Designing a minibinder for a bacterial acid sugar phosphatase

The target is an acid sugar phosphatase from bacteria, or possibly one domain of it.

Target sequence: MRPLAEIRCFLLDLDGTVYLGDRLIPGAREFIDALRRLGRRYCFLTNNSSRSKAAYVDKLTRLGIAVEPGQVMTSGEATALYLKARQPGARIFLLGTEDLAREFVQHGFALVDKAGQPDWVVLGFDTTLTYQKLWDACDLIRQGVGYIATHPDFNCPLPGGRYMPDAGAIIAFIEASTGHRPKVIGKPNAEIIEAALALTQTPPGYSAMVGDRLYTDVAMARRAGLVSVLVLSGETRAEDLAGTPDRPDYVFPSVRELGLALERESRGEQGGEKCAGNGSGK

The site combines a helical surface, bearing the target's Tyr82, Ala85, Arg86, Glu191 and Glu194, with a loop running from Gln201 to Tyr206. An 89-residue binder meets it with two helices, the first lying mainly against the loop and the second mainly against the helical surface.

Starting binder: GMTKKEKVEKLQELAFEVRVRLLQMQAESFELFEAFKKKAKKKGNKKGKKIIDEVQTKANVAYFQLMVELDDIRDKLEELLKELEKEEN

In silico complex, binder last:
């Protein structure tokens, strides 16, 4: 297990870790300020592919979090990066919003309808979905066209305990008709992590995944070779840790305590690295 | 020898071993790149640091591309295994 002071990059879940709805988790701003002061990289992760990274940058900035566009990874962008590495310039039949469409075009893909003989059906959180889109997608998938989805979530929560059907519900619709399932990029799958690590230029062994869900965030981090940090500010409660097969490397009440622990360890590291003119250390 | 199923499972194992080695190479290169950048910063060599940052970026893109190819190989071997199971039934 790598000590906190040696971690160079922090991948951060949003809901339950950095904020809840439109309100920061207490200490989140101070935590990000500590990462910046210590020269650590960070990237925020989200499964939602209906909105651009610009929308998340705007929200985080409004809440007082220092963030640049290169520090947000959506499942939509992770899917575009995956496909770009696998088949640059592919023709895409997209089940997605205008925002996701623009992102795919920006990454060099051609968006086509069924008649345009697509190489891939790409499924996102498509709030502009129609029956005709579903029918065309099913036809293409039955014909053996590649099939990939941005994330597996069945529901997107709304205020008042309500929900929007999400990409996972659409996956279920298509599976019921075709018998086929997509490759899925977003959490809890490692592919979104791989994309974020490529963007942050830090290998998994020098990186931590910080999240609030035991069976997704922690399990995903362990499979991808990251340091796993569980925060108790969201879904997982302390009593849920007993008997879990997916034990986190670190547990904190919130990112506030993580930041304090990181600063404490880094002061010890800084104070211990005196180099009396030999030039081998800093 | 090995059955067709056992041969596919062996190919899956070899592909996994390539992934593990790639992660090891990524970690080793990271340590070397970071050490060079620290030395360049200490000596005030901003151009040297920038060159090493660029090389590190290119290396990380290459590692990502190889991981995606290994993902594709894994997926295709799983599909082949399912086809071989149909032949036995």

All structures and binding effects here are computed, not measured, and may be mistaken. Each round makes substitutions in the working design, the best binder so far, and is compared with it.

1. Problem: What do Lys39Ala and Lys42Val do to the starting binder? Solution: Computed binding goes down, so neither is kept. Neither lysine, both in the first helix, has a steady contact with the target, yet the variant cannot be placed with confidence. The contacts do not explain this loss.

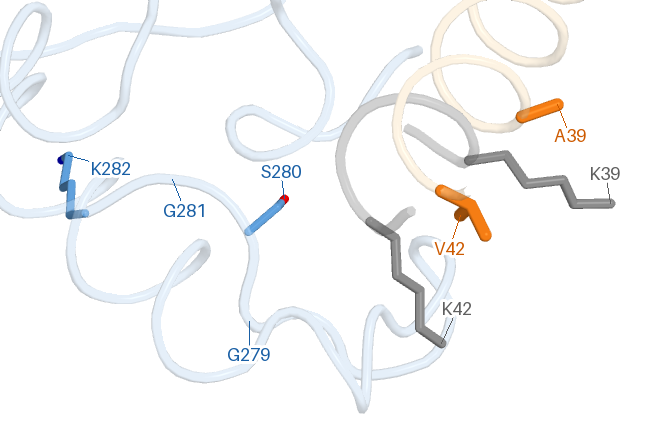
Lys39Ala and Lys42Val with target residues Gly279 to Lys282, showing old side chains in gray, new ones in orange and the target's residues in blue. Throughout, dashed lines are the polar contacts of just the one model drawn; the text follows the consensus of the predictions, so the two can differ.

2. Problem: How does the binder fare with Asp71Ser and Lys86Arg? Solution: Predicted binding is improved, and both enter the working design. Binder Asp71, in the second helix, puts a negative charge near the target's Glu191 and Glu194. Serine removes that charge and hydrogen-bonds to target Lys183 and Glu191. Binder position 86 makes no steady contact before or after, so trading repulsion for hydrogen bonds is the likelier cause, though it is not tested alone.

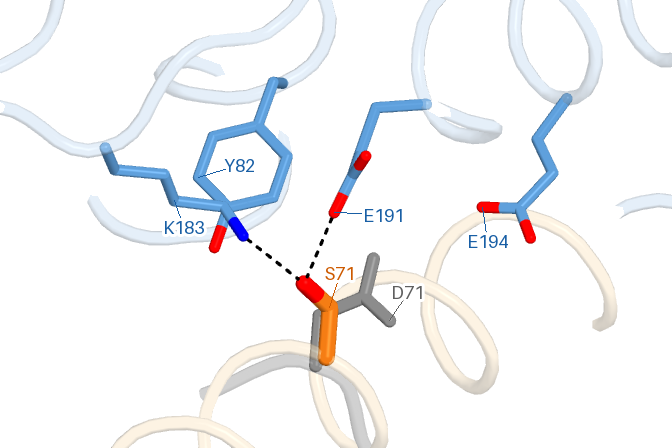
Asp71Ser with the target's Tyr82, Lys183, Glu191 and Glu194.

3. Problem: What follows from Val20Gln and Gln26Met, in the first helix? Solution: The modelled interaction gets stronger, and both are carried forward. Binder position 20 stays without a steady partner, while Met26 rests against the target's Pro203 as glutamine did. A nonpolar side chain may suit the proline ring better, but the contacts are the same and cannot assign the credit.

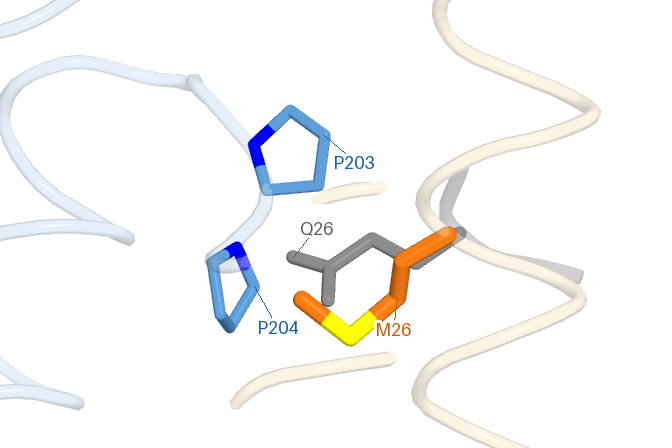
Gln26Met with the target's Pro203 and Pro204.

4. Problem: What is the effect of Arg19His with Met26Tyr? Solution: This variant is inferior by the score and is dropped. Binder Tyr26 extends its contact from target Pro203 to the whole stretch from Gln201 to Pro204, and hydrogen-bonds to the backbone of Leu197 and Thr202. However, the binder's Arg19 salt bridge to target Glu194 is gone, as the shorter, mostly neutral histidine only grazes it. Losing that charge pair may outweigh the added contacts.

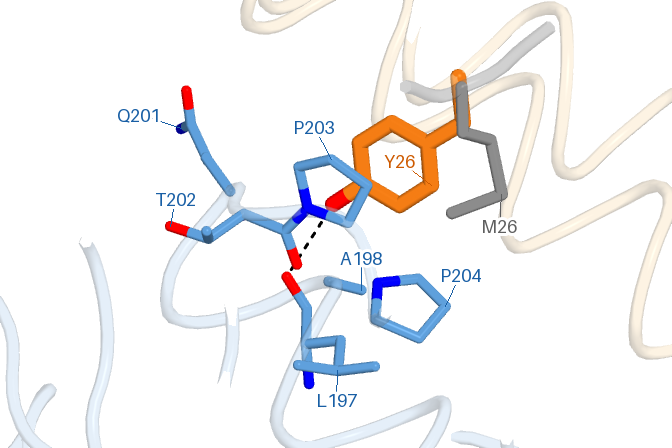
Met26Tyr with the target's Leu197, Ala198 and Gln201 to Pro204.

5. Problem: How do Arg19Lys and Ser71Asn compare with the working design? Solution: Predicted binding is essentially unchanged, and the working design stays. Binder Lys19 preserves the salt bridge to target Glu194. Binder Asn71 hydrogen-bonds to that same glutamate, in place of serine's bonds to Lys183 and Glu191. Both substitutions conserve the chemistry, a positive charge and a small neutral polar group, which probably explains the tie.

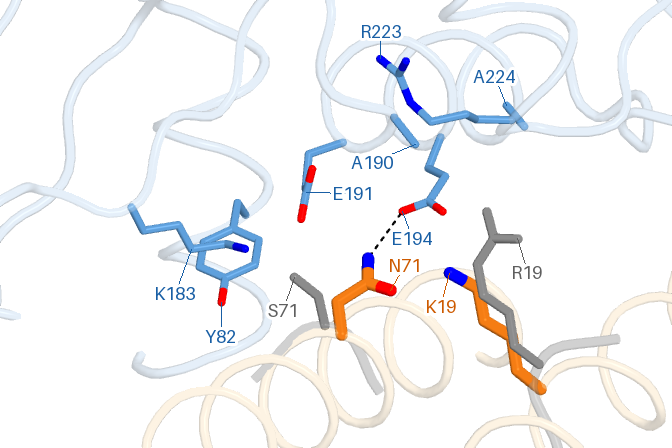
Ser71Asn and Arg19Lys amid target residues including Lys183, Glu191 and Glu194.

6. Problem: What happens with Arg19Glu and Asp72Glu? Solution: The binder is far less likely to bind, by the model, and the pair is discarded. Beforehand, binder Arg19 forms a salt bridge with target Glu194, and binder Asp72 both lies against target Arg86 and pairs with its charge. Afterwards no reliable binding arrangement emerges. Glu19 would face a like charge, and the longer Glu72 may fit its arginine poorly; either could be responsible.

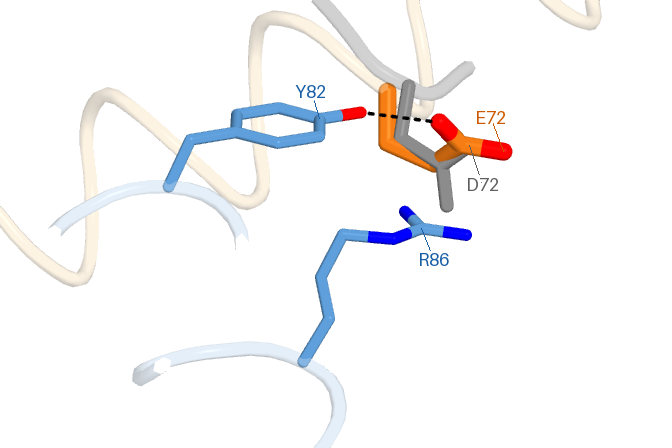
Asp72Glu with the target's Tyr82 and Arg86.

7. Problem: Where do Ala27Glu and Asn60Leu lead? Solution: Computed binding goes down, leaving the working design as it is. Binder Glu27 keeps alanine's contact with target Tyr206 and adds a salt bridge to target Arg2. Binder Leu60 sits against target Gln201 as asparagine did, but its side chain cannot hydrogen-bond. A polar neighbour may suit that glutamine better, and exposed salt bridges often add little, though the contacts show no clear cause.

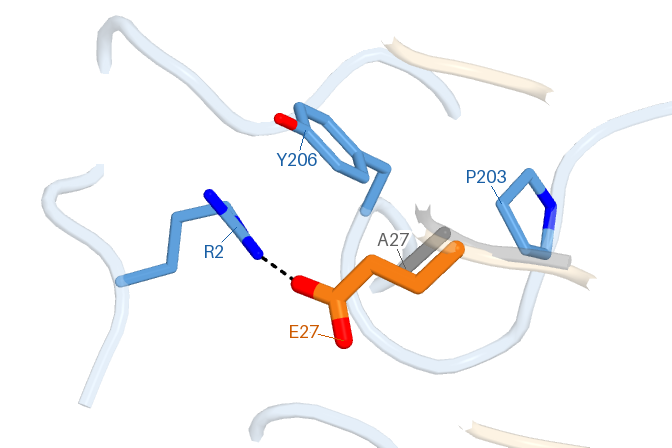
Ala27Glu with the target's Arg2, Pro203 and Tyr206.

8. Problem: What comes of Glu31Gln and Thr57Val? Solution: The modelled interaction is about as strong as before, and neither is adopted. Binder Glu31 hydrogen-bonds to and lies against target Tyr206, whereas Gln31 only brushes it. Valine lacks the hydroxyl with which binder Thr57 bonds to target Gln201, and makes only faint contact. Binder Asn60 gains a hydrogen bond to Gln201, which may compensate in part.

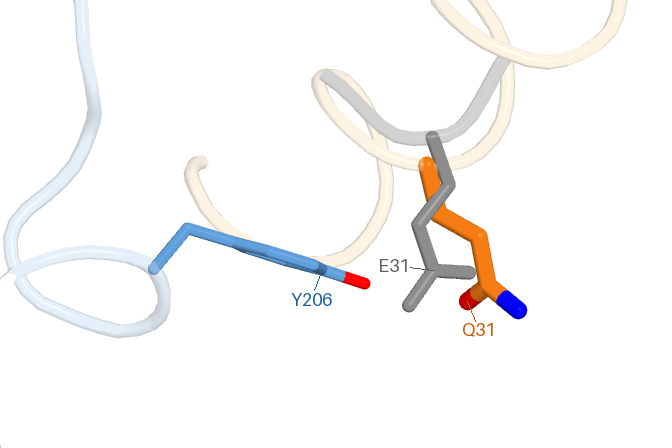
Glu31Gln with the target's Tyr206.

9. Problem: How does Val68Thr fare together with Asp72Glu? Solution: Predicted binding is sharply reduced, and both are set aside. Binder Val68 nestles against the target's Tyr82, Ala85 and Arg86, next to the salt bridge from binder Asp72 to that arginine. The variant has no dependable placement. Threonine would bring a hydroxyl into a largely nonpolar contact, but Glu72 also features in round 6, so the loss cannot be pinned on Thr68.

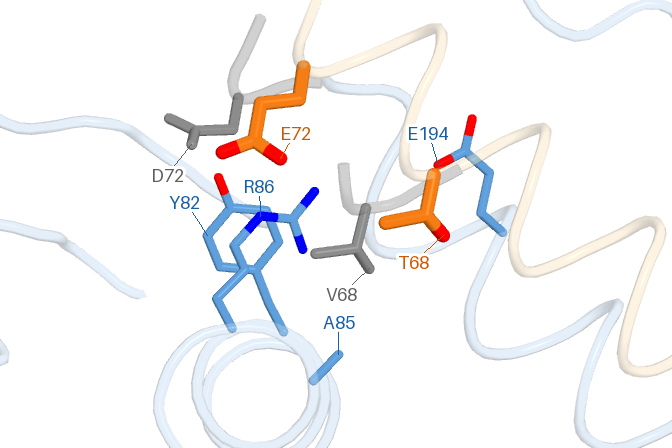
Val68Thr and Asp72Glu with the target's Tyr82, Ala85, Arg86 and Glu194.

10. Problem: What do Gln56Ser and Phe64Leu change, in the second helix? Solution: The modelled interaction gets much weaker, and they are not kept. Binder Gln56 hardly reaches target Gln201, while binder Phe64 fills the space among the target's Leu81, Ala85, Glu194, Ala195 and Ala198. The model cannot settle where the variant sits. Small alanines leave room for a large ring, so leucine probably underfills this hollow.

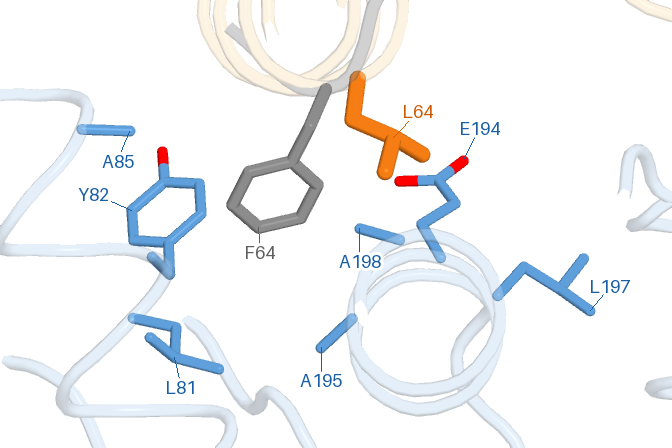
Phe64Leu, laid onto the earlier design's pose, amid target residues including Leu81, Ala85, Ala195 and Ala198.

11. Problem: What results from Asn60Tyr and Ser71Trp? Solution: Computed binding goes down steeply, so the working design stands. Binder Tyr60 reaches beyond target Gln201 to Thr202 and Pro203. Binder Trp71 lies against the target's Ala190, Glu191 and Glu194 and hydrogen-bonds to the last, but serine's bonds to Lys183 and Glu191 disappear. Binder Phe64 and Gln65 also gain contacts. The bulky rings may shield polar groups from water without adequately replacing it.

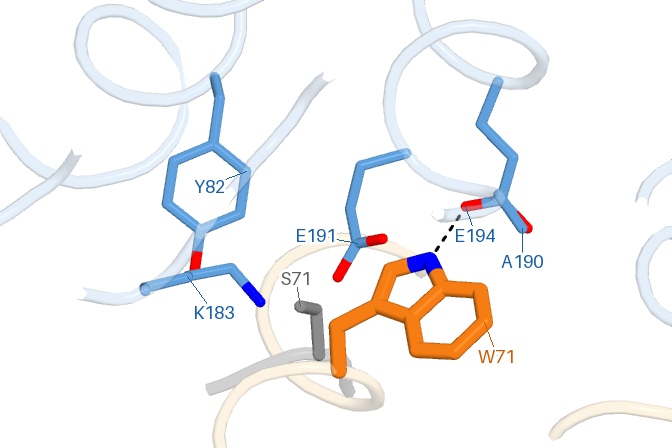
Ser71Trp with the target's Tyr82, Lys183, Ala190, Glu191 and Glu194.

12. Problem: How does the binder respond to Leu23Phe and Phe30Ile? Solution: The variant is far inferior by the score and is abandoned. Binder Phe23 adds target Leu197 to leucine's contact with Pro204. Binder Phe30 spans the target's Arg8, Thr202, Pro203 and Tyr206, but Ile30 meets only Gln201. Nearby, binder Met26 leaves target Pro203 as Ala27 moves against it, and binder Glu31 trades target Tyr206 for a salt bridge with Arg8. This rearrangement suggests that the flat ring at 30 helps seat the first helix.

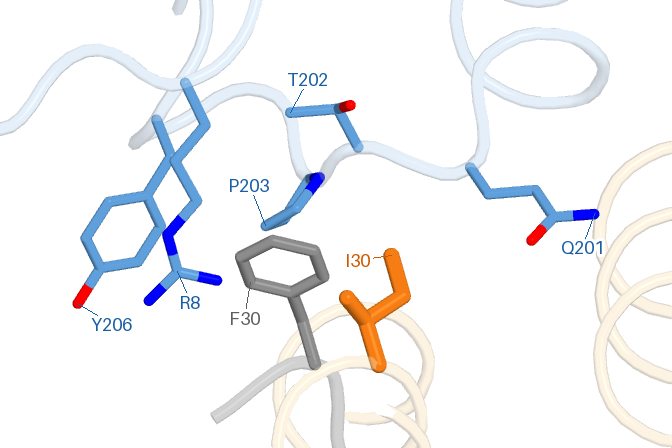
Phe30Ile with the target's Arg8, Gln201, Thr202, Pro203 and Tyr206.

13. Problem: What is the outcome of Ala27Lys with Phe64Met? Solution: By the model, the variant is much less likely to bind, and it is not retained. Binder Ala27 touches target Tyr206 and binder Phe64 occupies its hollow, but after substitution the placement is uncertain. Flexible methionine, like leucine, may be a poor stand-in for the ring. Lys27 could also be repelled by the target's Arg2.

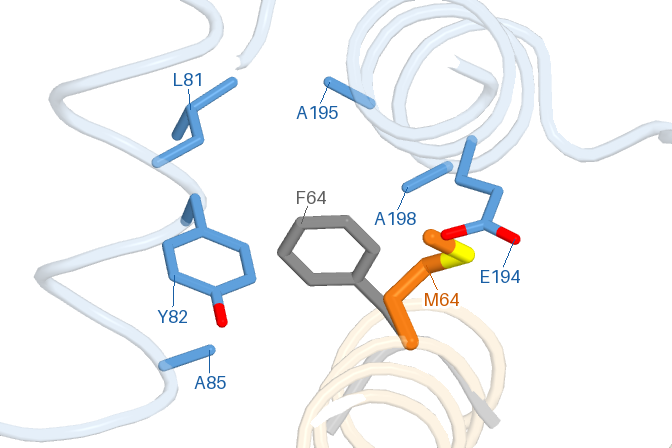
Phe64Met amid target residues including Leu81, Ala85, Ala195 and Ala198.

14. Problem: What do Leu23Tyr and Ala27Asn bring? Solution: Computed binding goes up, and both join the working design. Binder Tyr23 keeps leucine's contact with target Pro204, reaches Ala224 and hydrogen-bonds to Glu194, which phenylalanine's side chain cannot do. Binder Asn27 exchanges alanine's contact with target Tyr206 for a hydrogen bond to the Gly205 backbone. Elsewhere, binder Gln65 settles against target Ala85, Phe30 loses target Thr202, and Lys37 is no longer near the like charge of target Arg41. The new hydrogen bonds plausibly help, though their shares are unknown.

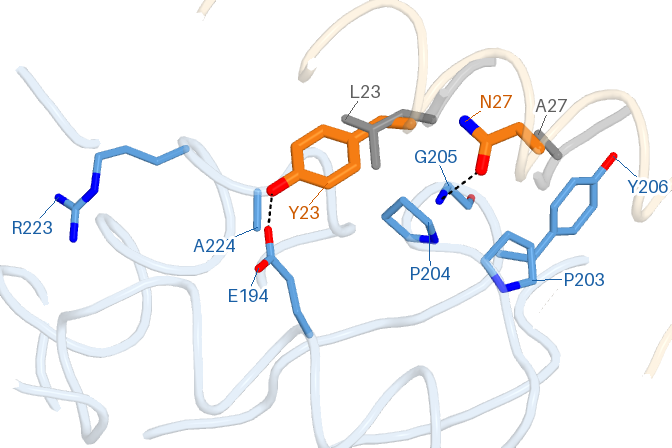
Leu23Tyr and Ala27Asn with the target's Glu194, Pro203 to Tyr206, Arg223 and Ala224.

15. Problem: How do Tyr23His and Phe30Leu perform? Solution: Predicted binding is reduced, and neither is carried forward. Binder His23 reproduces tyrosine's hydrogen bond to target Glu194 and its contacts with Pro204 and Ala224. Binder Leu30 holds on to target Pro203 and Tyr206 but loses Arg8. As with isoleucine, the missing aromatic face is the likelier cause, although histidine may contribute.

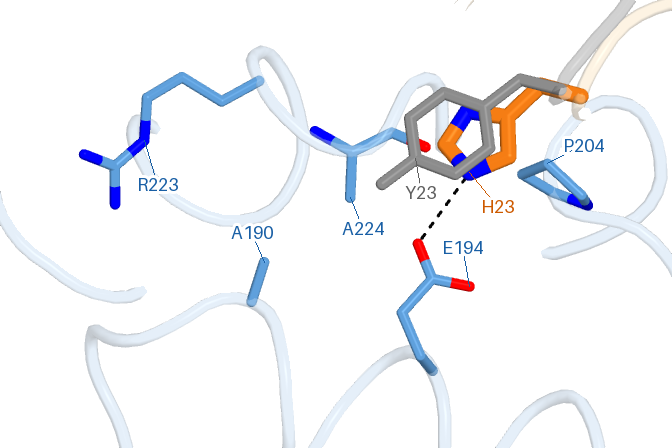
Tyr23His with the target's Ala190, Glu194, Pro204, Arg223 and Ala224.

The best design overall comes from round 14. It carries Val20Gln, Leu23Tyr, Gln26Met, Ala27Asn, Asp71Ser and Lys86Arg, and its predicted binding is greatly improved over the start, with a confidently modelled interface.

Final binder: GMTKKEKVEKLQELAFEVRQRLYQMMNESFELFEAFKKKAKKKGNKKGKKIIDEVQTKANVAYFQLMVELSDIRDKLEELLKELEREEN

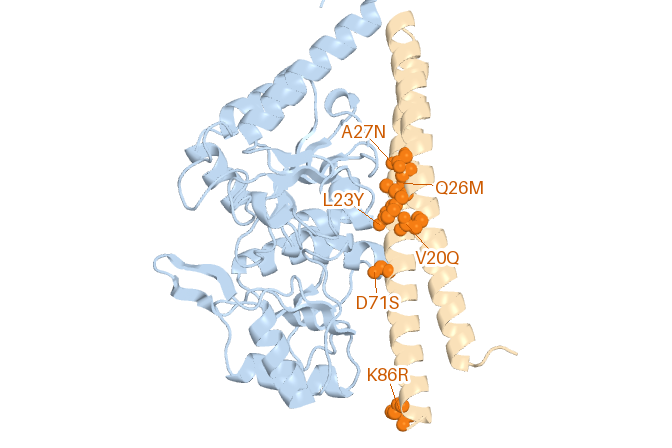
The whole final complex, with the target pale blue, the binder pale orange and side chains that differ from the start as orange spheres.

What does this target want? Substitutions come in pairs here, so each preference is an inference. The predictions favor phenylalanine at binder position 64, in the hollow between the target's helices, and at 30, against its loop. On the first helix, they also favor a positive charge at 19 for target Glu194, a hydrogen-bonding ring at 23, methionine at 26 against the prolines, and asparagine at 27 for the loop backbone. On the second, they favor a small neutral polar residue at 71, with Val68 and Asp72 retained against target Arg86. Binder Glu34, Arg74 and Asp75 add salt bridges to target Arg8, Glu191 and Lys183 respectively, but are untested.

The predictions argue against acids facing the target's glutamates from 19 or 71, aliphatic replacements for either phenylalanine, lengthening Asp72, and extra bulk at 60 or 71. Added contacts alone do not ensure better predicted binding; the chemistry has to match the patch it meets.